# An antibody Fv against a PqqD family chaperone

## Target and site

The target is a PqqD family peptide modification chaperone from an Actinomycetes bacterium; the sequence may represent one domain of the protein.

Target sequence: MMPFADEVVRSGFVPIPGASVVAAYLDDEAVLYDTSSRHSALLNRTSMVIWSGCDGRATVSEICARVARLFSLPSTAVEADVEAAIRRFGESGFLHGVDPAPEMVPPDS

Starting Fv: VH: EVQLVESGGGLVQPGGSLRLSCAASGFTISDYNMHWVRQAPGKGLEWVASIYQDLGFTSYADSVKGRFTISADTSKNTAYLQMNSLRAEDTAVYYCARFEEGAFDYWGQGTLVTVSS VL: DIQMTQSPSSLSASVGDRVTITCRASQSINNLVAWYQQKPGKAPKLLIYSASTLQSGVPSRFSGSRSGTDFTLTISSLQPEDFATYYCQQVYYDPFTFGQGTKVEIK

Structure prediction before any mutation:
Amino acid sequence: MMPFADEVVRSGFVPIPGASVVAAYLDDEAVLYDTSSRHSALLNRTSMVIWSGCDGRATVSEICARVARLFSLPSTAVEADVEAAIRRFGESGFLHGVDPAPEMVPPDS
Amino acid sequence: EVQLVESGGGLVQPGGSLRLSCAASGFTISDYNMHWVRQAPGKGLEWVASIYQDLGFTSYADSVKGRFTISADTSKNTAYLQMNSLRAEDTAVYYCARFEEGAFDYWGQGTLVTVSS
Amino acid sequence: DIQMTQSPSSLSASVGDRVTITCRASQSINNLVAWYQQKPGKAPKLLIYSASTLQSGVPSRFSGSRSGTDFTLTISSLQPEDFATYYCQQVYYDPFTFGQGTKVEIK
């Protein structure tokens, strides 16, 4: 099983928030809480904006485009930070693994 | 033609208040993140405040937090900087600037604020 | 806070000289650096964004480069109208700090 990080580098990956994960917004920050594992994380302004795009529908590429537009930055300048944040969300258990499309890369390719 | 015109600068005593205006033309101000940058006489540039309109938040330099407020009025296509509890070290030319593609691509010509007894 | 250490603070050069101005960021900031030119009594003017992308209308003698956290503005052949003060700025996260400036004087 490949680490979650390898899945995040694929632009077609769709992050899905865990069913037991809730977010509480505090000015320009947020707290994520997983009610089943009781793990929590404090999100700074940028991570909060990235998390808000992890809706189970948007691809990593679409999340990057949204973040770039909201901060008025070139999309290439935000890709690494968005990918790193999504990877951290997954490693912390706040995201589920998701196929980016029905047509997946076969395990033997 | 994109233009930014600051106004509202002047002479004010310490502890006083002043409101700066930044009138935009040639673009819709609510479509952009807007900033204020200041320059004390003979000194360098210092970022002061930002408003991220789609995100709905503001940020401030530590030197002005709690005293200055950035805002925008879409109906007047104008950004504002409300400056309260002014100090001598706030004396500067104040520029408003538009932020796009990771840079301040348009600046106003500035308005001078002098804080002196 | 991210500090931008700009050098030199001033320089004198002749028309036609190659001029190089550097900024060092105190941490990784990707390529999120802009360069500005400011003439006395005027607002700053954007020259370079994203470390190396030339703003429209800026002469091609201006260029920018990045090596890690070191950023460079180069004027390949200095012209009389390039007499000005130059600033770098990081735009990675607030506070969006500027370098202290480099005053370029023509001999």
């Amino acid at each position: 099983m490949m680490p979650f990080a390898d899945e995040v580098v694929r632009s077609g990956f769709v992050p899905i928030p865990g069913a037991s994960v809730v977010a509480a917004y505090l000015d320009d920050e947020a707290v994520l809480y997983d009610t089943s594992s009781r793990h929590s994380a404090l999100l700074n302004r940028t991570s909060m904006v990235i998390w808000s795009g992890c809706d189970g529908r948007a691809t990593v590429s679409e999340i990057c485009a949204r973040v770039a537009r909201l901060f008025s930055l070139p999309s290439t300048a935000v890709e690494a930070d968005v990918e790193a944040a999504i990877r951290r969300f997954g490693e912390s258990g706040f995201l589920h693994g998701v196929d980016p499309a029905p047509e997946m890369v076969p395990p033997d390719s | 033609e994109v233009q930014l015109v600051e106004s509202g600068g002047g002479l004010v005593q310490p502890g006083g208040s002043l409101r700066l205006s930044c009138a935009a033309s040639g673009f819709t101000i609510s479509d952009y993140n807007m900033h204020w940058v200041r320059q004390a006489p003979g000194k360098g540039l210092e970022w002061v405040a930002s408003i991220y309109q789609d995100l709905g938040f503001t940020s401030y330099a530590d030197s002005v937090k709690g005293r200055f407020t950035i805002s925008a009025d879409t109906s007047k296509n104008t950004a504002y900087l409300q400056m309260n509890s002014l100090r001598a070290e706030d004396t500067a030319v104040y520029y408003c600037a538009r932020f796009e593609e990771g840079a301040f691509d348009y600046w106003g010509q500035g308005t001078l604020v002098t804080v002196s007894s | 806070d991210i500090q931008m250490t700009q050098s030199p603070s001033s320089l004198s050069a002749s028309v036609g000289d190659r001029v190089t101005i550097t900024c060092r960021a105190s941490q990784s900031i990707n390529n999120l650096v802009a360069w500005y030119q400011q003439k006395p009594g005027k607002a700053p003017k954007l020259l370079i964004y994203s470390a190396s992308t030339l703003q429209s209308g800026v002469p091609s003698r201006f260029s920018g480069s990045r090596s890690g956290t070191d950023f460079t503005l180069t004027i390949s052949s200095l012209q009389p109208e390039d007499f000005a003060t130059y600033y770098c700025q990081q735009v990675y996260y607030d506070p969006f700090t500027f370098g202290q400036g480099t005053k370029v004087e023509i001999k």

The site centers on a target loop, Ser72 to Pro74, between helical stretches bearing Arg69, Leu70 and Phe71 on one side and Ala77 and Asp81 on the other. Helical residues Arg45 and Val49 lie alongside. Binder residues are labeled VH or VL and numbered sequentially along each chain; unlabeled residues belong to the target.

All structures and binding outcomes here are computed, not measured. Each variant is made from the running best, initially the starting Fv, and compared with it.

## VH contacts around Phe71 and Ser72

The predicted outcome of VH Y52R with VH G102L is a large loss of binding. In the running best, VH Tyr52 of CDR-H2 rests against Phe71, and VH Gly102 of CDR-H3 hydrogen-bonds to Ser72, backbone to backbone. The variant has no reliable pose. Arginine brings charge to an aromatic contact and leucine may crowd the backbone pairing, so either could be responsible.

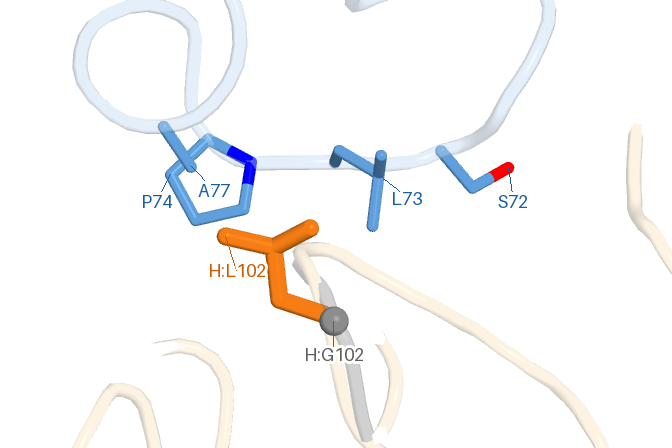
VH G102L is overlaid on the earlier pose near Ser72, Leu73, Pro74 and Ala77, with the old side chain gray, the new one orange and target residues blue. The close-ups each come from a single predicted structure, whose polar contacts are dashed; the text goes by what most predictions agree on, which may be fewer bonds.

For VH N33A with VH Y52F, the model expects binding to fall sharply. VH Asn33 of CDR-H1 hydrogen-bonds to Ser72 and the Leu70 backbone, which an alanine side chain cannot do. Phenylalanine keeps the ring that meets Phe71 but lacks the hydroxyl. The variant cannot be placed with confidence, and the two effects remain unseparated.

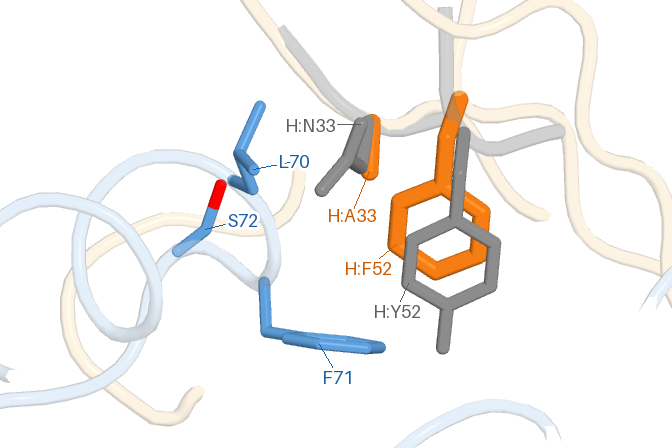
VH Y52F and VH N33A are overlaid on the earlier pose beside Leu70, Phe71 and Ser72.

The VH F57Y, VH F99L mutant shows greatly diminished predicted binding. VH Tyr57 lies against Arg45 as the phenylalanine does. In CDR-H3, however, VH Phe99 covers Ser72 and Leu73, whereas leucine reaches only Ser72. The pose shifts, and the salt bridge from VL Asp94 to Arg45 disappears. Reduced cover of Leu73 is a plausible cause, although the added hydroxyl may contribute.

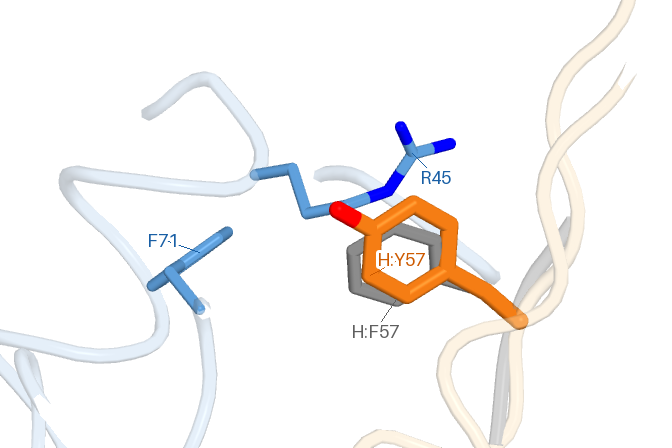
VH F57Y is shown with Arg45 and Phe71.

On this prediction, VH N33L with VH S59R would make binding much weaker. Leucine cannot make the hydrogen bonds of VH Asn33, and VH Ser59, which only grazes Arg45, becomes a long cation beside another cation. Repulsion or poor fit could explain why no dependable pose emerges.

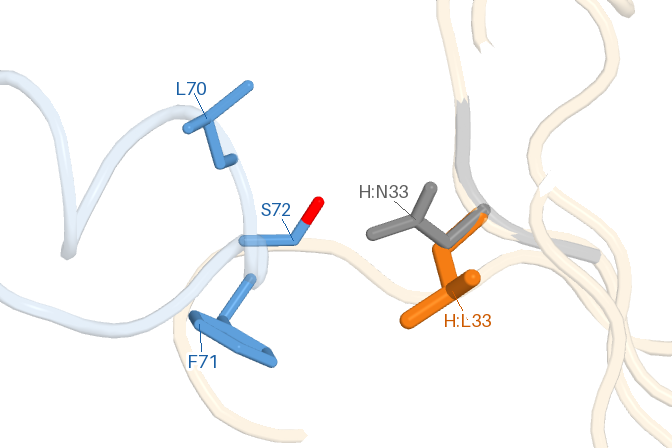
VH N33L is superimposed on the earlier pose near Leu70, Phe71 and Ser72.

The variant carrying VH Y52N and VL Y92S is predicted to be by far the weaker binder. VH Tyr52 meets Phe71, while VL Tyr92 of CDR-L3 both lies against Asp81 and hydrogen-bonds to it. Small polar replacements probably leave gaps at both places, and the binding mode becomes uncertain.

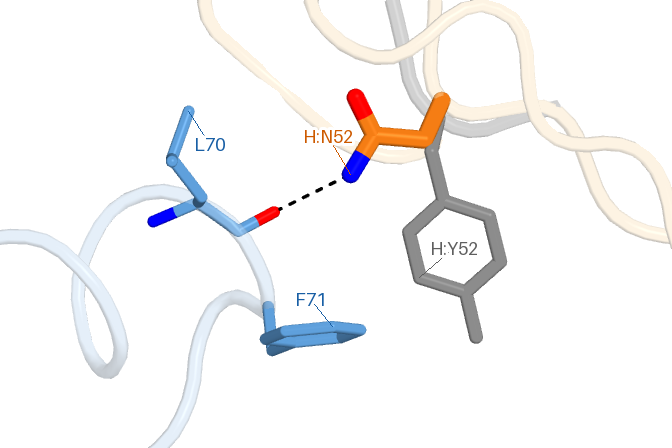
VH Y52N is shown with Leu70 and Phe71.

The computed outcome of VH N33A with VH L55G is a large loss of binding, with no credible pose. VH Leu55 of CDR-H2 sits on a hydrophobic patch formed by Val49, Leu70 and Phe71. Glycine offers nothing to cover it, while alanine again removes the hydrogen-bonding amide of VH Asn33.

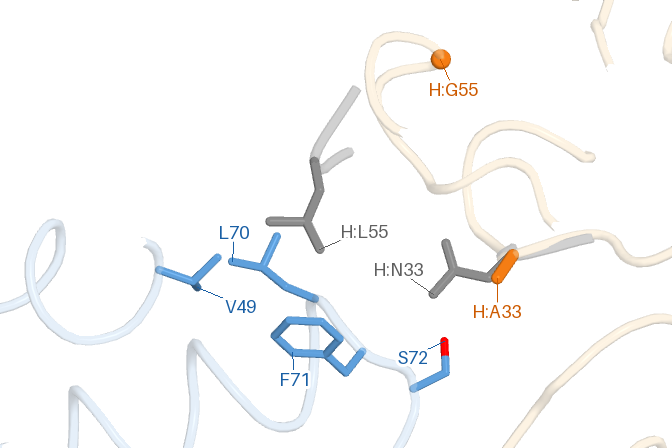
VH N33A and VH L55G are overlaid on the earlier pose with Val49, Leu70, Phe71 and Ser72.

For VH N33I with VH E101Q, the model expects binding to rise. VH Ile33 exchanges the hydrogen bonds to Leu70 and Ser72 for nonpolar contact with Phe71. In CDR-H3, VH Gln101 keeps the glutamate's backbone hydrogen bond to Ser72 while dropping its charge. Either change could help. The earlier leucine at VH 33 came with a different partner mutation, so it cannot be ranked directly against isoleucine. This variant becomes the running best.

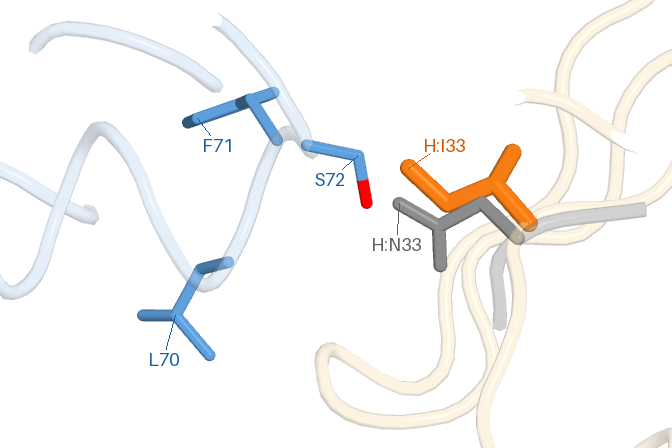
VH N33I is shown beside Leu70, Phe71 and Ser72.

## The flanks at Arg69, Ala77 and Arg45

The VH D54Y, VL N30L mutant has severely diminished predicted binding. VH Asp54 forms a salt bridge with Arg69, and VL Asn30 of CDR-L1 hydrogen-bonds to the Ala77 backbone. Neither replacement can reproduce its predecessor's interaction. Losing polar anchors on both flanks may be why the model settles on no pose.

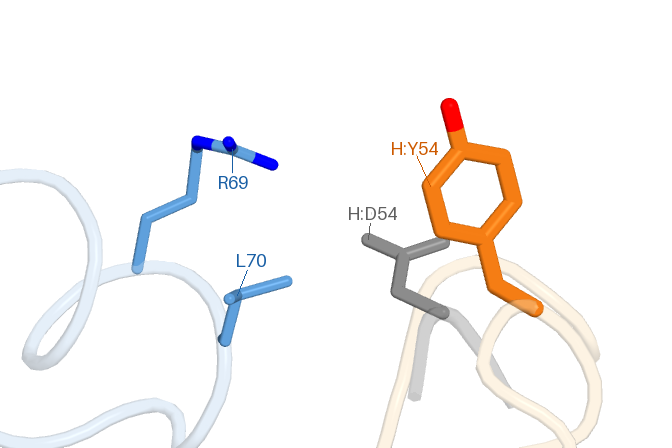
VH D54Y is overlaid on the earlier pose near Arg69 and Leu70.

On this prediction, VH S59Y with VL L32V would make binding weaker. VH Tyr59 lies against Arg45, which the serine only brushes. VL Leu32 sits snugly on Leu73 and Ala77, but the shorter valine scarcely reaches them. The VL Asn30 hydrogen bond and VL Asp94 salt bridge are also lost, and together these losses appear to outweigh the new contact.

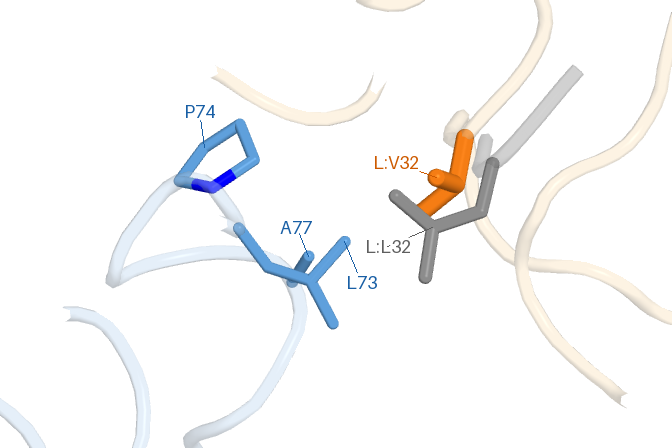
VL L32V is shown with Leu73, Pro74 and Ala77.

## CDR-H3, the VL loops and their neighbors

The variant with VH I33N and VH G102S is modeled as a much weaker binder and lacks a trustworthy pose. It replaces the isoleucine on Phe71 and adds a side chain where VH Gly102 pairs with Ser72. Because asparagine at VH 33 is compatible with the starting pose, suspicion falls on the serine. Glycine may allow a close approach or backbone shape that serine and leucine hinder.

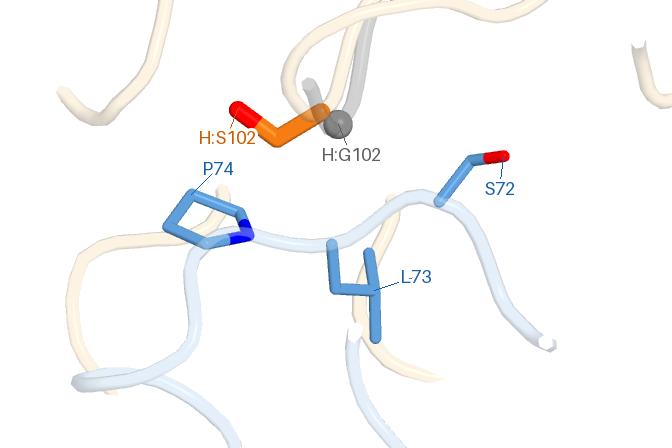
VH G102S is superimposed on the earlier pose beside Ser72, Leu73 and Pro74.

The predicted outcome of VH E100Y with VL Y93L is a large loss of binding. VH Glu100 makes only glancing contact with Ser72, as VL Tyr93 does with Asn44 and Thr46. These slight contacts do not explain why the variant has no reliable pose.

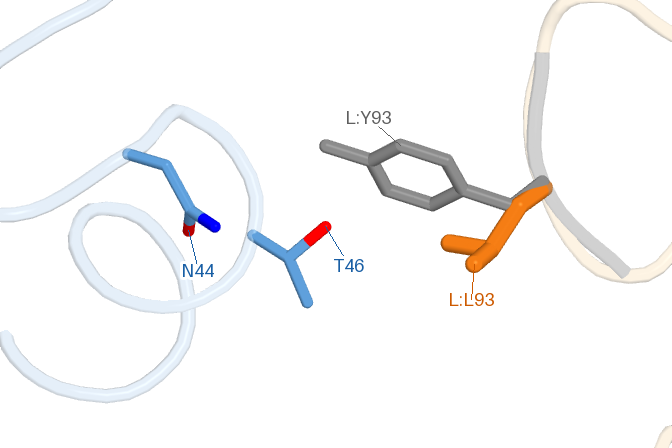
VL Y93L is overlaid on the earlier pose near Asn44 and Thr46.

For VH Q101E with VL N30S, the model expects binding to fall steeply, and it finds no convincing pose. Glutamate at VH 101 restores a charge but makes the same backbone bond to Ser72 in the starting Fv. Serine at VL 30 may be too short to reach the Ala77 backbone, making it the likelier, though unproven, cause.

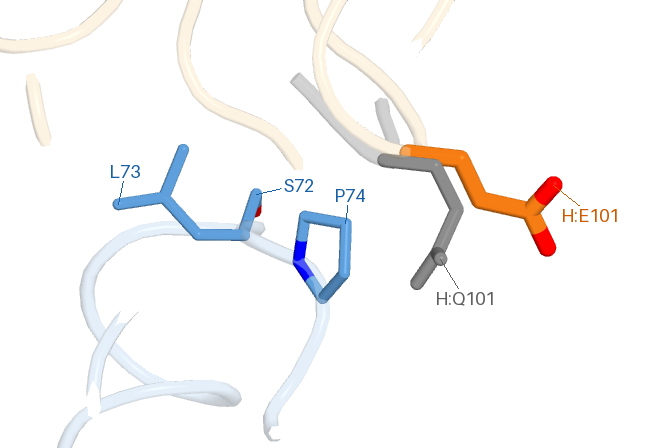
VH Q101E is overlaid on the earlier pose with Ser72, Leu73 and Pro74.

In the VH Y52F, VL N30H mutant, predicted binding is greatly diminished and the pose is unresolved. The ring facing Phe71 loses its hydroxyl, and a bulkier imidazole replaces the amide that bonds to Ala77. Both positions have fared poorly in other pairings, so neither mutation can be singled out.

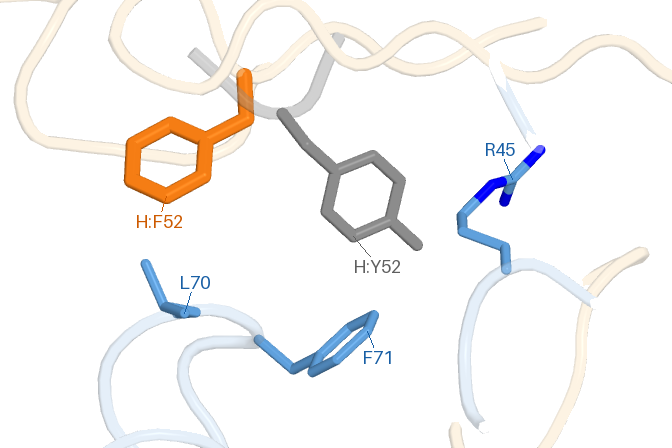
VH Y52F is superimposed on the earlier pose near Arg45, Leu70 and Phe71.

On this prediction, VH E100D with VL Y92R would make binding weaker. VH Asp100 remains marginal to Ser72. VL Arg92 forms a salt bridge with Asp81 in place of the tyrosine's hydrogen bond and packing, and VH Phe57 gains contact with Asp28. Charge pairing may not compensate for the lost ring, although the shorter acid at VH 100 could also matter.

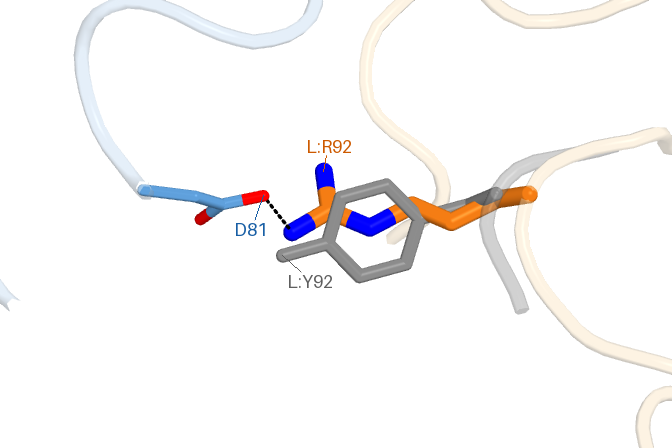
VL Y92R is shown with Asp81.

The variant combining VH E100Y and VL D94Y is expected to be much the weaker binder. Tyrosine at VL 94 cannot form the aspartate's salt bridge to Arg45, and VH 100 again gains bulk at the fringe of Ser72. No firm pose results. Both variants containing VH E100Y behave this way, so the salt bridge alone cannot be blamed.

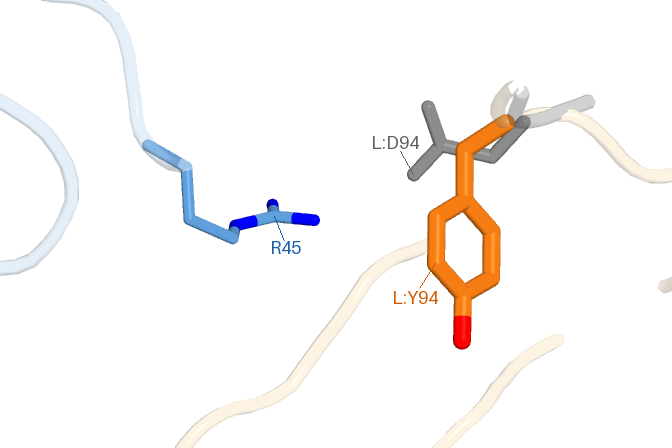
VL D94Y is overlaid on the earlier pose beside Arg45.

The predicted outcome of VH I29L with VL P95Y is a gain in binding. Neither position, in CDR-H1 and CDR-L3 respectively, touches the target consistently before or after mutation. Elsewhere, VH Ser59 gains a hydrogen bond to Arg45, and VL Tyr93 settles against Thr46 and Phe71. The effect appears indirect: replacing the rigid proline may let CDR-L3 rearrange, though a role for VH Leu29 is not excluded. This variant becomes the running best.

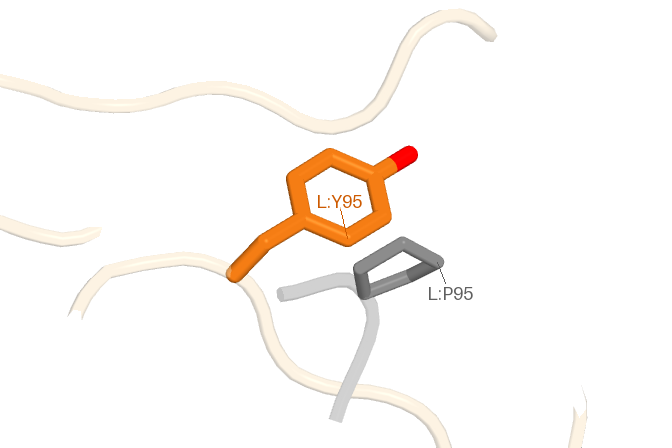
VL P95Y is shown with no target residue close enough to be drawn.

## VH along Arg69 to Ser72

For VH I33N with VH D54E, the model expects binding to hold. VH Asn33 trades the isoleucine's contact with Phe71 for hydrogen bonds to Ser72 and the Leu70 backbone. The longer VH Glu54 keeps the Arg69 salt bridge and also lies against Leu70, while VH Ser59 loses its bond to Arg45. These changes may roughly cancel, and the running best is unchanged.

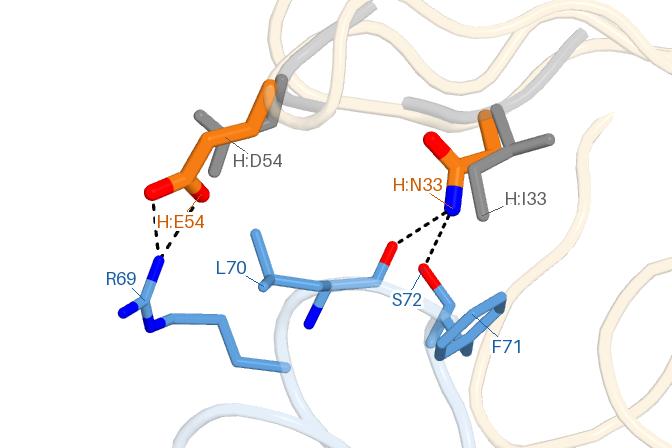
VH I33N and VH D54E are shown with Arg69, Leu70, Phe71 and Ser72.

## The interface as a whole

The best design carries VH I29L, N33I and E101Q with VL P95Y. Its predicted binding is far better than that of the starting Fv, and its interface is modeled with confidence.

Final Fv: VH: EVQLVESGGGLVQPGGSLRLSCAASGFTLSDYIMHWVRQAPGKGLEWVASIYQDLGFTSYADSVKGRFTISADTSKNTAYLQMNSLRAEDTAVYYCARFEQGAFDYWGQGTLVTVSS VL: DIQMTQSPSSLSASVGDRVTITCRASQSINNLVAWYQQKPGKAPKLLIYSASTLQSGVPSRFSGSRSGTDFTLTISSLQPEDFATYYCQQVYYDYFTFGQGTKVEIK

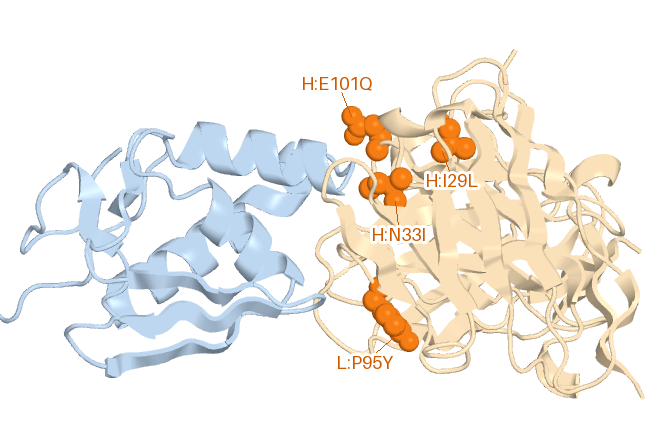
The whole final complex is shown with the target pale blue, the binder pale orange and side chains that differ from the start as orange spheres.

The predictions favor hydrophobic and aromatic cover around Phe71, supplied by VH Ile33, Tyr52 and Leu55 and by VL Tyr93, which also reaches Thr46, Leu73, Val78 and Asp81. Asparagine is a workable polar alternative at VH 33. The Ser72 loop is held by backbone hydrogen bonds from VH Gln101 and Gly102, with VH Phe99 and VL Leu32 providing large nonpolar side chains over Leu73.

At the edges, the predictions favor an acid at VH 54 for Arg69, asparagine at VL 30 for the Ala77 backbone and tyrosine at VL 92 for Asp81. Arg45 is met by the VH Phe57 ring and hydrogen bonds from VH Ser59 and the VH Thr58 backbone; the VL Asp94 salt bridge is not among the final contacts.

Since every mutation is tested in a pair, the cautions are provisional. The predictions disfavor adding a side chain at VH 102, replacing VH Tyr52 or VL Asn30, shrinking the hydrophobic contacts, and placing tyrosine at VH 100 or arginine at VH 59 or VL 92.